Client: The target is the TrpR-related protein YerC/YecD from Bacillales: MDNLYDYKTEQLMKAFLALRTMEECEDFFNDLCTQKEILAFAQRLEVARLLLNGHTYEEIEELTYATYKTISRVRKVLHNQHLKCILNRINSSAQ

The starting nanobody, numbered sequentially, is: QVQLQESGGGLVQAGGSLRLSCAASGTISVFSRMGWYRQAPGKEREFVATIVLRFIKNYADSVKGRFTISRDNAKNTVYLQMNSLKPEDTAVYYCAVNRNPDGIEPRDADYWGQGTQVTVSS

Here is the predicted structure of the unmutated complex.
Amino acid sequence: MDNLYDYKTEQLMKAFLALRTMEECEDFFNDLCTQKEILAFAQRLEVARLLLNGHTYEEIEELTYATYKTISRVRKVLHNQHLKCILNRINSSAQ
Amino acid sequence: QVQLQESGGGLVQAGGSLRLSCAASGTISVFSRMGWYRQAPGKEREFVATIVLRFIKNYADSVKGRFTISRDNAKNTVYLQMNSLKPEDTAVYYCAVNRNPDGIEPRDADYWGQGTQVTVSS
């Protein structure tokens, strides 16, 4: 990828890193995004979690309402392991 | 199969507050829309407040600023805090679940509770 870093991308990443509480995250997403955008992000992350736990496409469609196209796209990107790493951190922080 | 049980209704003076609870049995996805609807005598059932996840909330204009919806996903329970109640809020309040989170209208609901009466006197 020809990734030329720019100011807008830097500001977005900095904003994510500045969030400290669940309430701050919720308010930030509600202000920045439409409800459909928030649901799409949440859906893709849940699809990733269910795929890592061995669920079938049919089960994932029923649980998340994600389309086959979405599930297939998430399965492909799981090979990069970035989502797996983040999901593992979430599980570890649940003492 | 989901069963919904409302509680917290009752008689209250205008200006007062009530907190409604709706406990769900069975499995409800966090992607389902849960909400409250109400029906006054002789009127159609109308949208009051809905929630998806814990923080995507919608309110009818007539209740904005007075009612707050919240959801405890671990308990499969949704709450409606009703403040500054008015006689026009008198209705049977129904809890509902819509498996399609895009729909907020009564016809979009897949499961309904039995309802709880809220009466606001002058």

Consultant: Every structure and outcome here is a computed prediction, with nothing measured in a lab.

Client: What does D102Q in the binder's CDR3 do?

Consultant: It is predicted to be tolerated. Aspartate only grazes target K36, while glutamine rests against it, but the closer contact brings no clear benefit. The starting sequence remains the baseline, the design on which replacements are made.

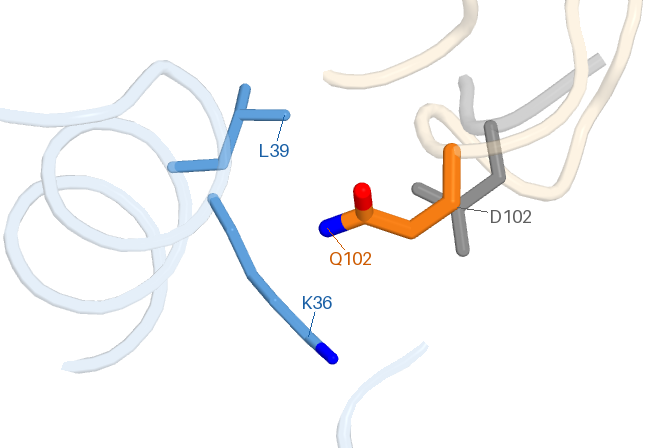
D102Q is shown with the old side chain in gray, the new one in orange, and target K36 and L39 in blue. Throughout, dashed lines are the polar contacts of just the one model drawn; the text counts only contacts that most of the models share.

Client: And N98T, in the same loop?

Consultant: Predicted affinity holds level. Neither asparagine nor threonine makes lasting contact with the target, so the baseline keeps N98.

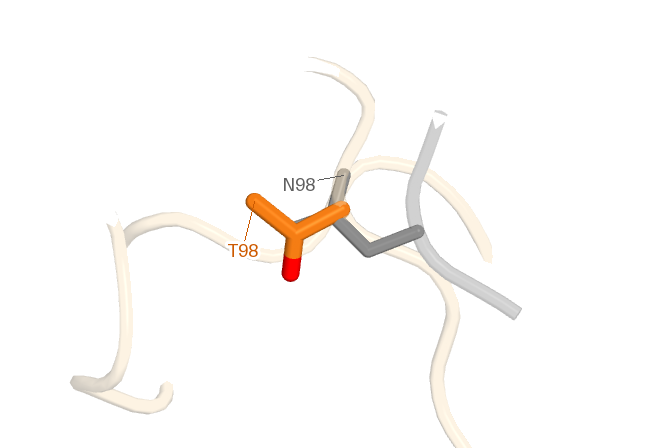
N98T is shown with no target residue close enough to draw.

Client: What about R54G in CDR2?

Consultant: Predicted affinity rises, and this design becomes the baseline. Glycine gives up arginine's salt bridge to target E26, but neighboring binder L53 gains contact with target A42. Removing a bulky side chain, or allowing more backbone freedom, may let the loop settle against the helix.

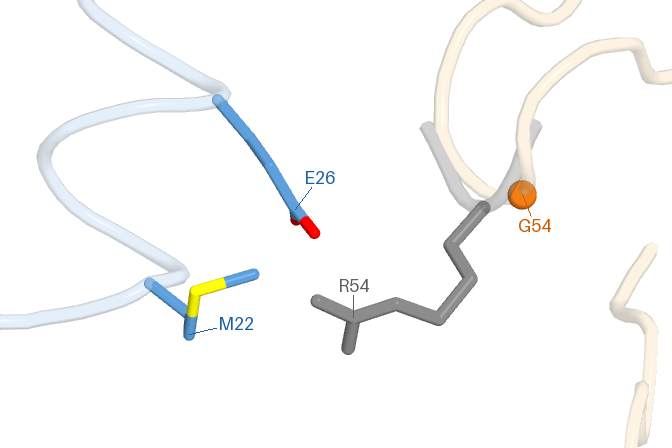
R54G is shown with target M22 and E26.

Client: How does S32D in CDR1 fare?

Consultant: This replacement is predicted to be tolerated. Aspartate keeps serine's hydrogen bond to target Y65 and adds packing against it, without enough effect to change the baseline.

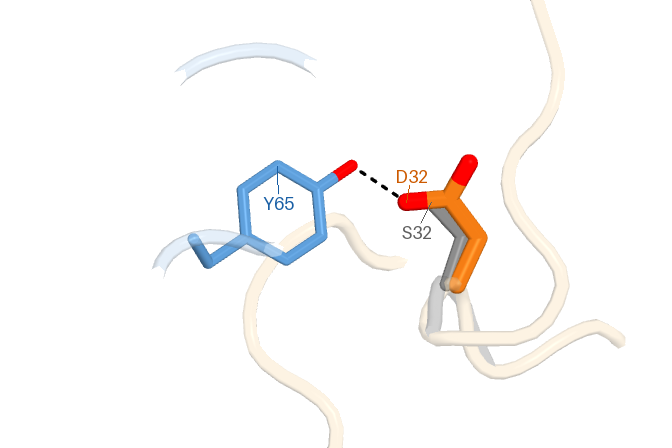
S32D appears beside target Y65.

Client: What happens with S29I in CDR1 together with V52R and I56L in CDR2?

Consultant: Predicted affinity falls, so none is kept. Binder I29 touches target L63 but lacks serine's hydrogen bond to its backbone. R52 brings a charge beside hydrophobic target L39, which binder L56 also reaches. Elsewhere, binder K57 gains a backbone hydrogen bond to target Q35, while binder R33 and F55 lose their hydrogen bonds. No single replacement can be blamed.

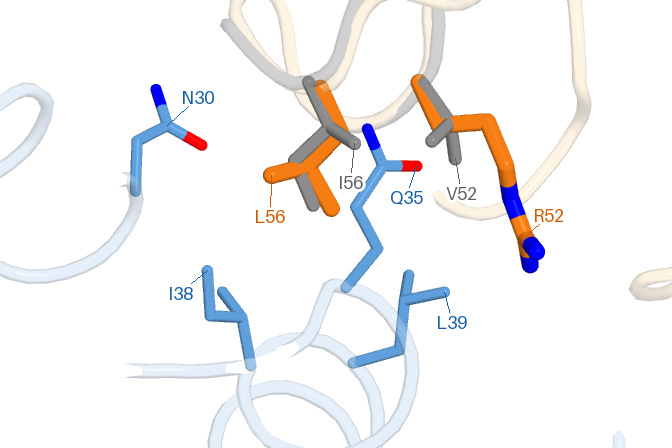
I56L and V52R are shown with target N30, Q35, I38 and L39.

Client: And I56T, N58I and D102F?

Consultant: The combination is predicted to be damaging, and the baseline stands. The smaller, polar T56 loses target I38, and I58 trades a hydrogen bond to target Q35 for packing. F102 spreads across target K36 and L39, but that added contact apparently fails to offset the losses.

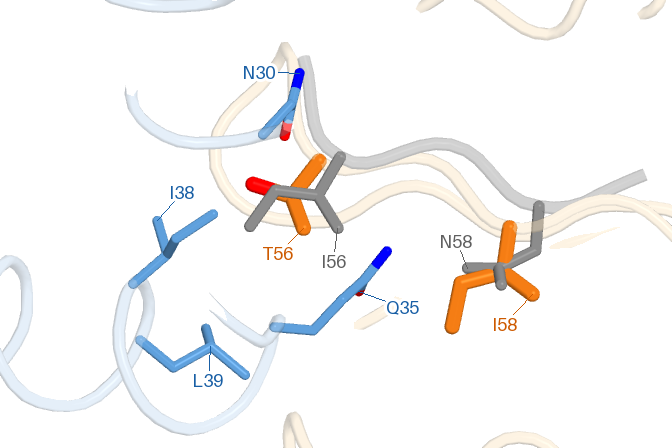
I56T and N58I appear with target N30, Q35, I38 and L39.

Client: What about S29T, F55I and N58F?

Consultant: Predicted affinity falls sharply, and the design is dropped. In the baseline, binder S29 and N58 hydrogen-bond to target L63 and Q35 respectively, while the F55 ring lies against target E26, N30 and I38. The altered binder cannot be placed reliably, so its contacts are unknown.

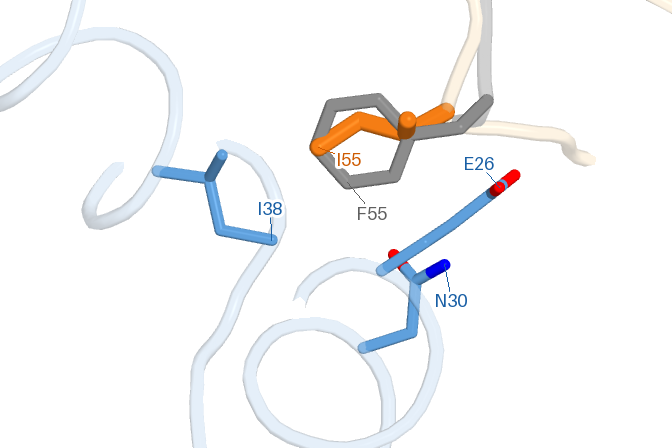
F55I is shown with target E26, N30 and I38.

Client: What does L53I do in CDR2?

Consultant: It is predicted to be damaging, so leucine stays. Leucine touches target L39 and A42, whereas isoleucine reaches only L39. The two are equal in size, which suggests that branching next to the backbone suits this spot less well.

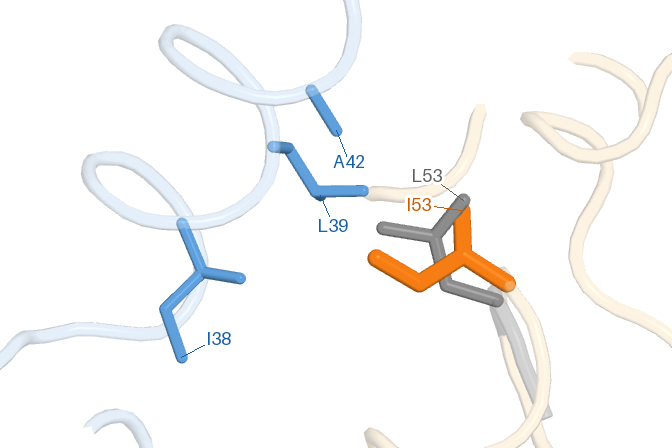
L53I appears with target I38, L39 and A42.

Client: And I56K?

Consultant: Predicted affinity falls steeply, and lysine is not kept. Isoleucine sits against target Q35 and I38, while the lysine design has no dependable bound arrangement. A charge is probably costly against this largely nonpolar patch.

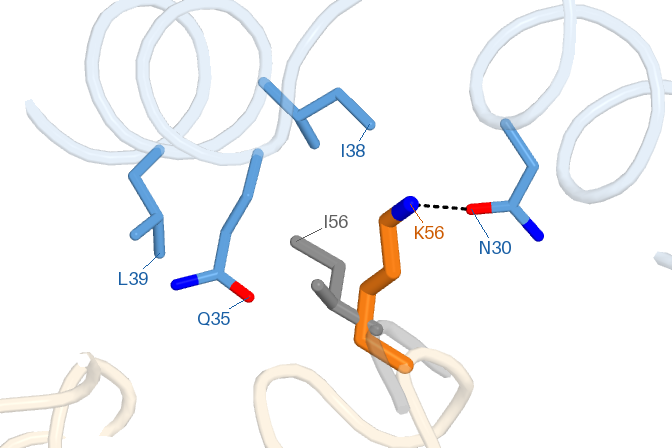
I56K is shown with target N30, Q35, I38 and L39.

Client: How does D102R fare?

Consultant: It is predicted to be advantageous and joins the baseline. Arginine still lies against target K36, although both are positive, so that contact does not explain the gain. Meanwhile, target Y65 switches partners from binder S29, F31 and S32 to N100 and P101. A shift in how the loops sit may contribute.

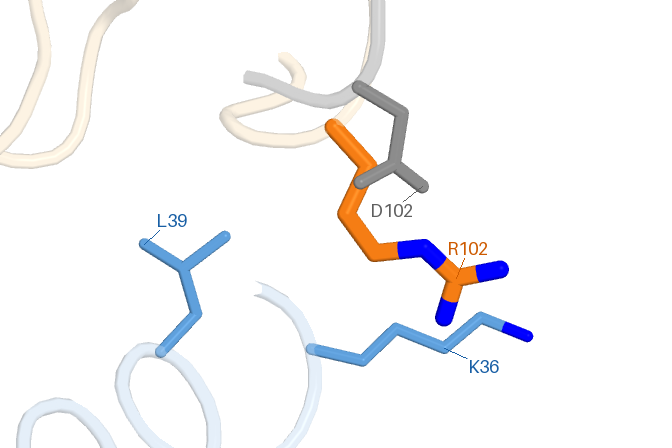
D102R appears with target K36 and L39.

Client: What about N100R, R102E and R107S, all in CDR3?

Consultant: Predicted affinity falls, leaving the baseline as it is. Position 100 loses target Y65, as does binder R99, and E102 makes no stable contact with target K36 despite their opposite charges. Position 107 has no persistent contact either way. A looser CDR3 is a plausible cause, though the replacements cannot be separated.

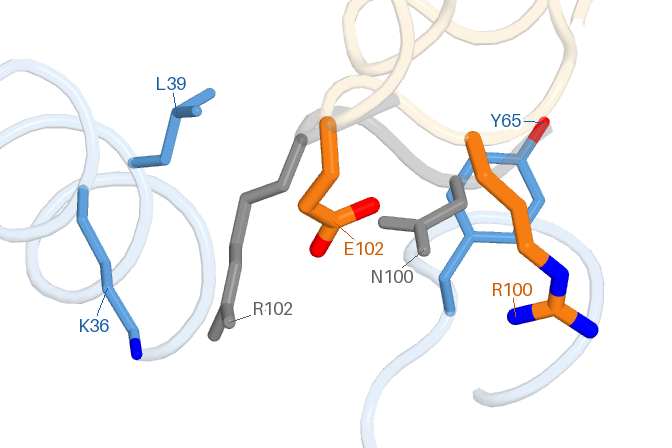
R102E and N100R are shown with target K36, L39 and Y65.

Client: And V52Y, I56V and N100D?

Consultant: Together they are predicted to be severely damaging and are discarded. Y52 still touches target L39, but binder V56 and L53 no longer do. D100 keeps contact with target Y65, while binder P101 loses it. The bulky tyrosine at 52 may crowd its neighbors, but this design does not isolate that effect.

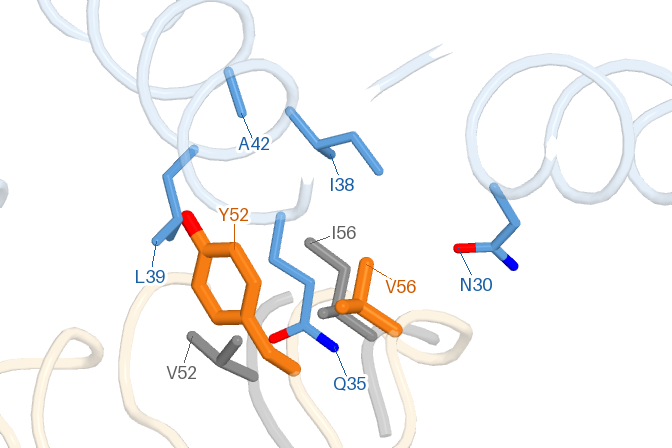
I56V and V52Y appear with target N30, Q35, I38, L39 and A42.

Client: What does K57L do in CDR2?

Consultant: Predicted affinity falls, so lysine remains. Both side chains merely brush target Q35, which explains little. The effect may be indirect, since binder L53 loses target A42, and target Y65 passes from binder N100 and P101 back to CDR1.

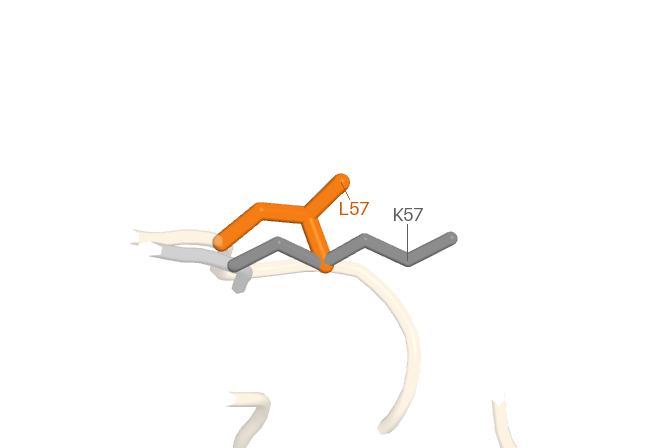
K57L is shown with no target residue near enough to draw.

Client: And R33Q in CDR1?

Consultant: This one is predicted to be strongly damaging, and arginine stays. R33 hydrogen-bonds to target Q35, whereas glutamine finds no steady partner, perhaps because it is shorter. Binder P101 also loses target L39 and Y65, so arginine may help position CDR3.

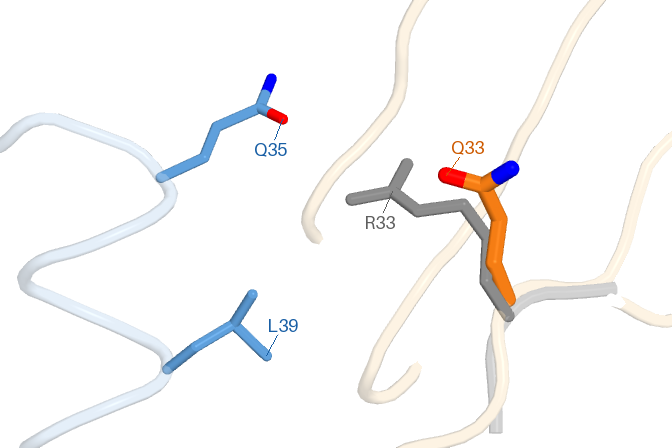
R33Q appears with target Q35 and L39.

Client: What happens with S29L, S32D and I56V?

Consultant: Predicted affinity rises, and all three enter the baseline. L29 exchanges a hydrogen bond to the target backbone for packing against target L63 and Y65. D32 hydrogen-bonds to that tyrosine, and binder F31 regains contact with it. The smaller V56 gives up target L39, while binder L53 reaches target I38 and the F55 backbone bonds to target N30. Enclosing the tyrosine may help, but the credit belongs to the set; S32D alone is neutral on an earlier baseline.

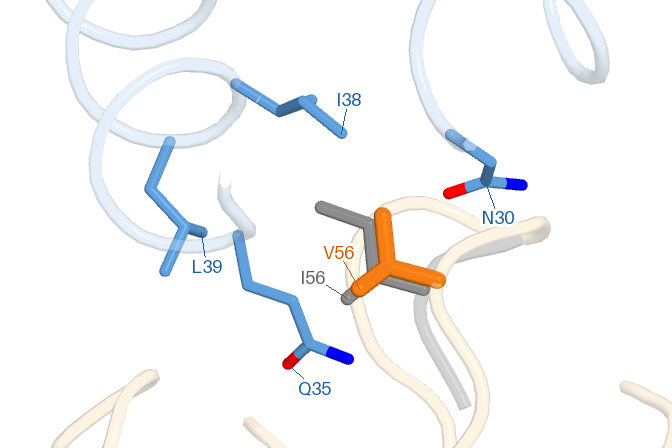
I56V is shown with target N30, Q35, I38 and L39.

Client: How about R102Q?

Consultant: Predicted affinity is essentially unchanged, and the baseline retains arginine. Glutamine keeps the packing against target K36 and removes the pairing of like charges, which suggests that this repulsion matters little overall.

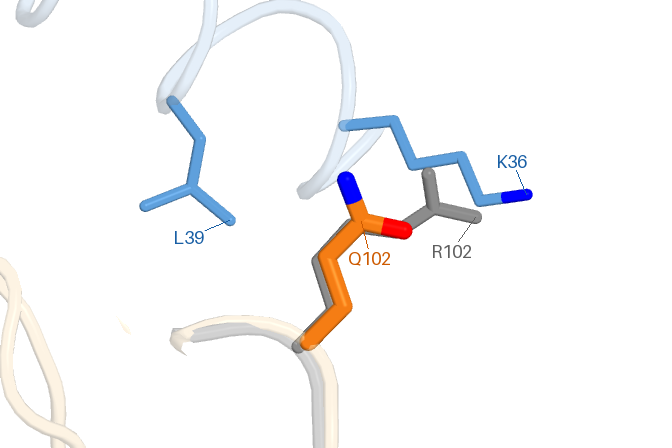
R102Q appears with target K36 and L39.

Client: What happens with F55S in CDR2?

Consultant: It is predicted to be severely damaging, so phenylalanine stays. F55 rests against target E26, N30 and I38, and its backbone hydrogen-bonds to N30. With serine, the binder has no trustworthy position on the target. A small polar side chain probably cannot cover the surface that the ring does, and the earlier design containing F55I also fares badly without that ring.

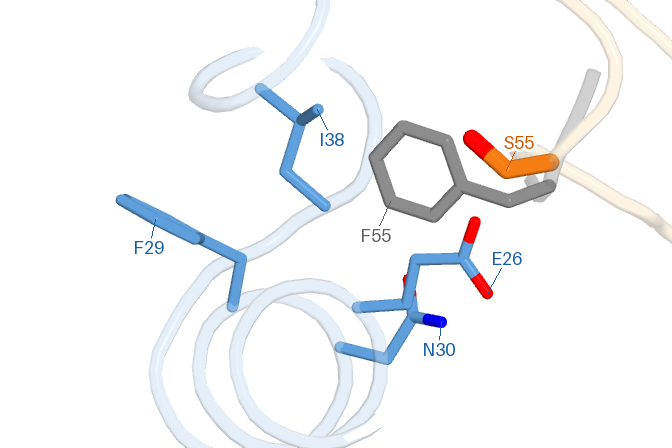
F55S is shown with target E26, F29, N30 and I38.

Client: And V30I in CDR1?

Consultant: It is predicted to be tolerated but is not carried forward. Neither residue consistently touches the target, so the extra carbon seems to have nothing to engage.

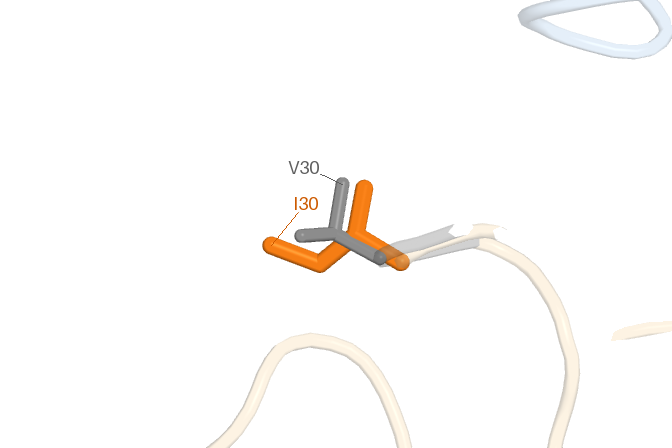
V30I is shown with no target residue close enough to include.

Client: What does G54R do?

Consultant: Predicted affinity falls sharply, so glycine stays. Arginine restores the salt bridge to target E26, but binder L29 and F31 lose their packing on target Y65 and D32 loses its hydrogen bond, while binder N100 gains contact there. Accommodating arginine may shift the binder at CDR1's expense.

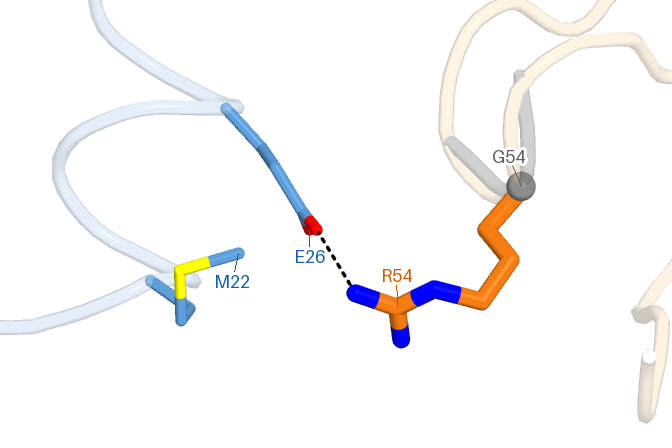
G54R appears with target M22 and E26.

Client: Which design is best overall?

Consultant: The current baseline, which carries S29L, S32D, R54G, I56V and D102R. Its predicted affinity is far above that of the start, though the modelled interface is only moderately certain. Its sequence is: QVQLQESGGGLVQAGGSLRLSCAASGTILVFDRMGWYRQAPGKEREFVATIVLGFVKNYADSVKGRFTISRDNAKNTVYLQMNSLKPEDTAVYYCAVNRNPRGIEPRDADYWGQGTQVTVSS

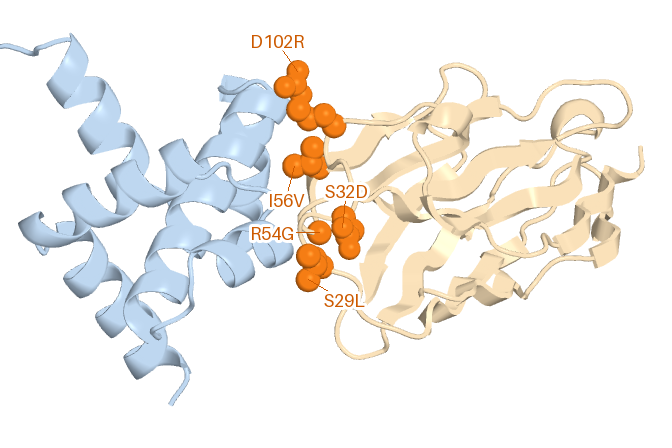
The whole final complex shows the target in pale blue and the binder in pale orange, with side chains that differ from the start as orange spheres.

Client: What does this target want from a binder?

Consultant: The predictions favor a hydrophobic CDR2 laid against the target's helices. Binder V52 sits on target L39, leucine at 53 spans target I38, L39 and A42, the F55 ring covers target E26, N30 and I38, and valine or isoleucine at 56 meets target Q35 and I38. Glycine is preferred at 54, even at the cost of a salt bridge.

Around that core, they favor hydrogen bonds from binder R33 and N58 to target Q35, and lysine at 57 despite its scant contact. Binder L29, F31, D32 and R99 gather around target Y65, with F31 also lying along target A42, Q43, E46 and T64. Binder P101 adds cover on target L39, and either arginine or glutamine serves at 102 beside target K36.

The clearest things to avoid are serine at 55, lysine at 56, glutamine at 33 and arginine at 54, followed by isoleucine at 53 and leucine at 57. Large side chains at 52 and nonpolar ones at 58 also look unfavorable, though they appear only alongside other replacements.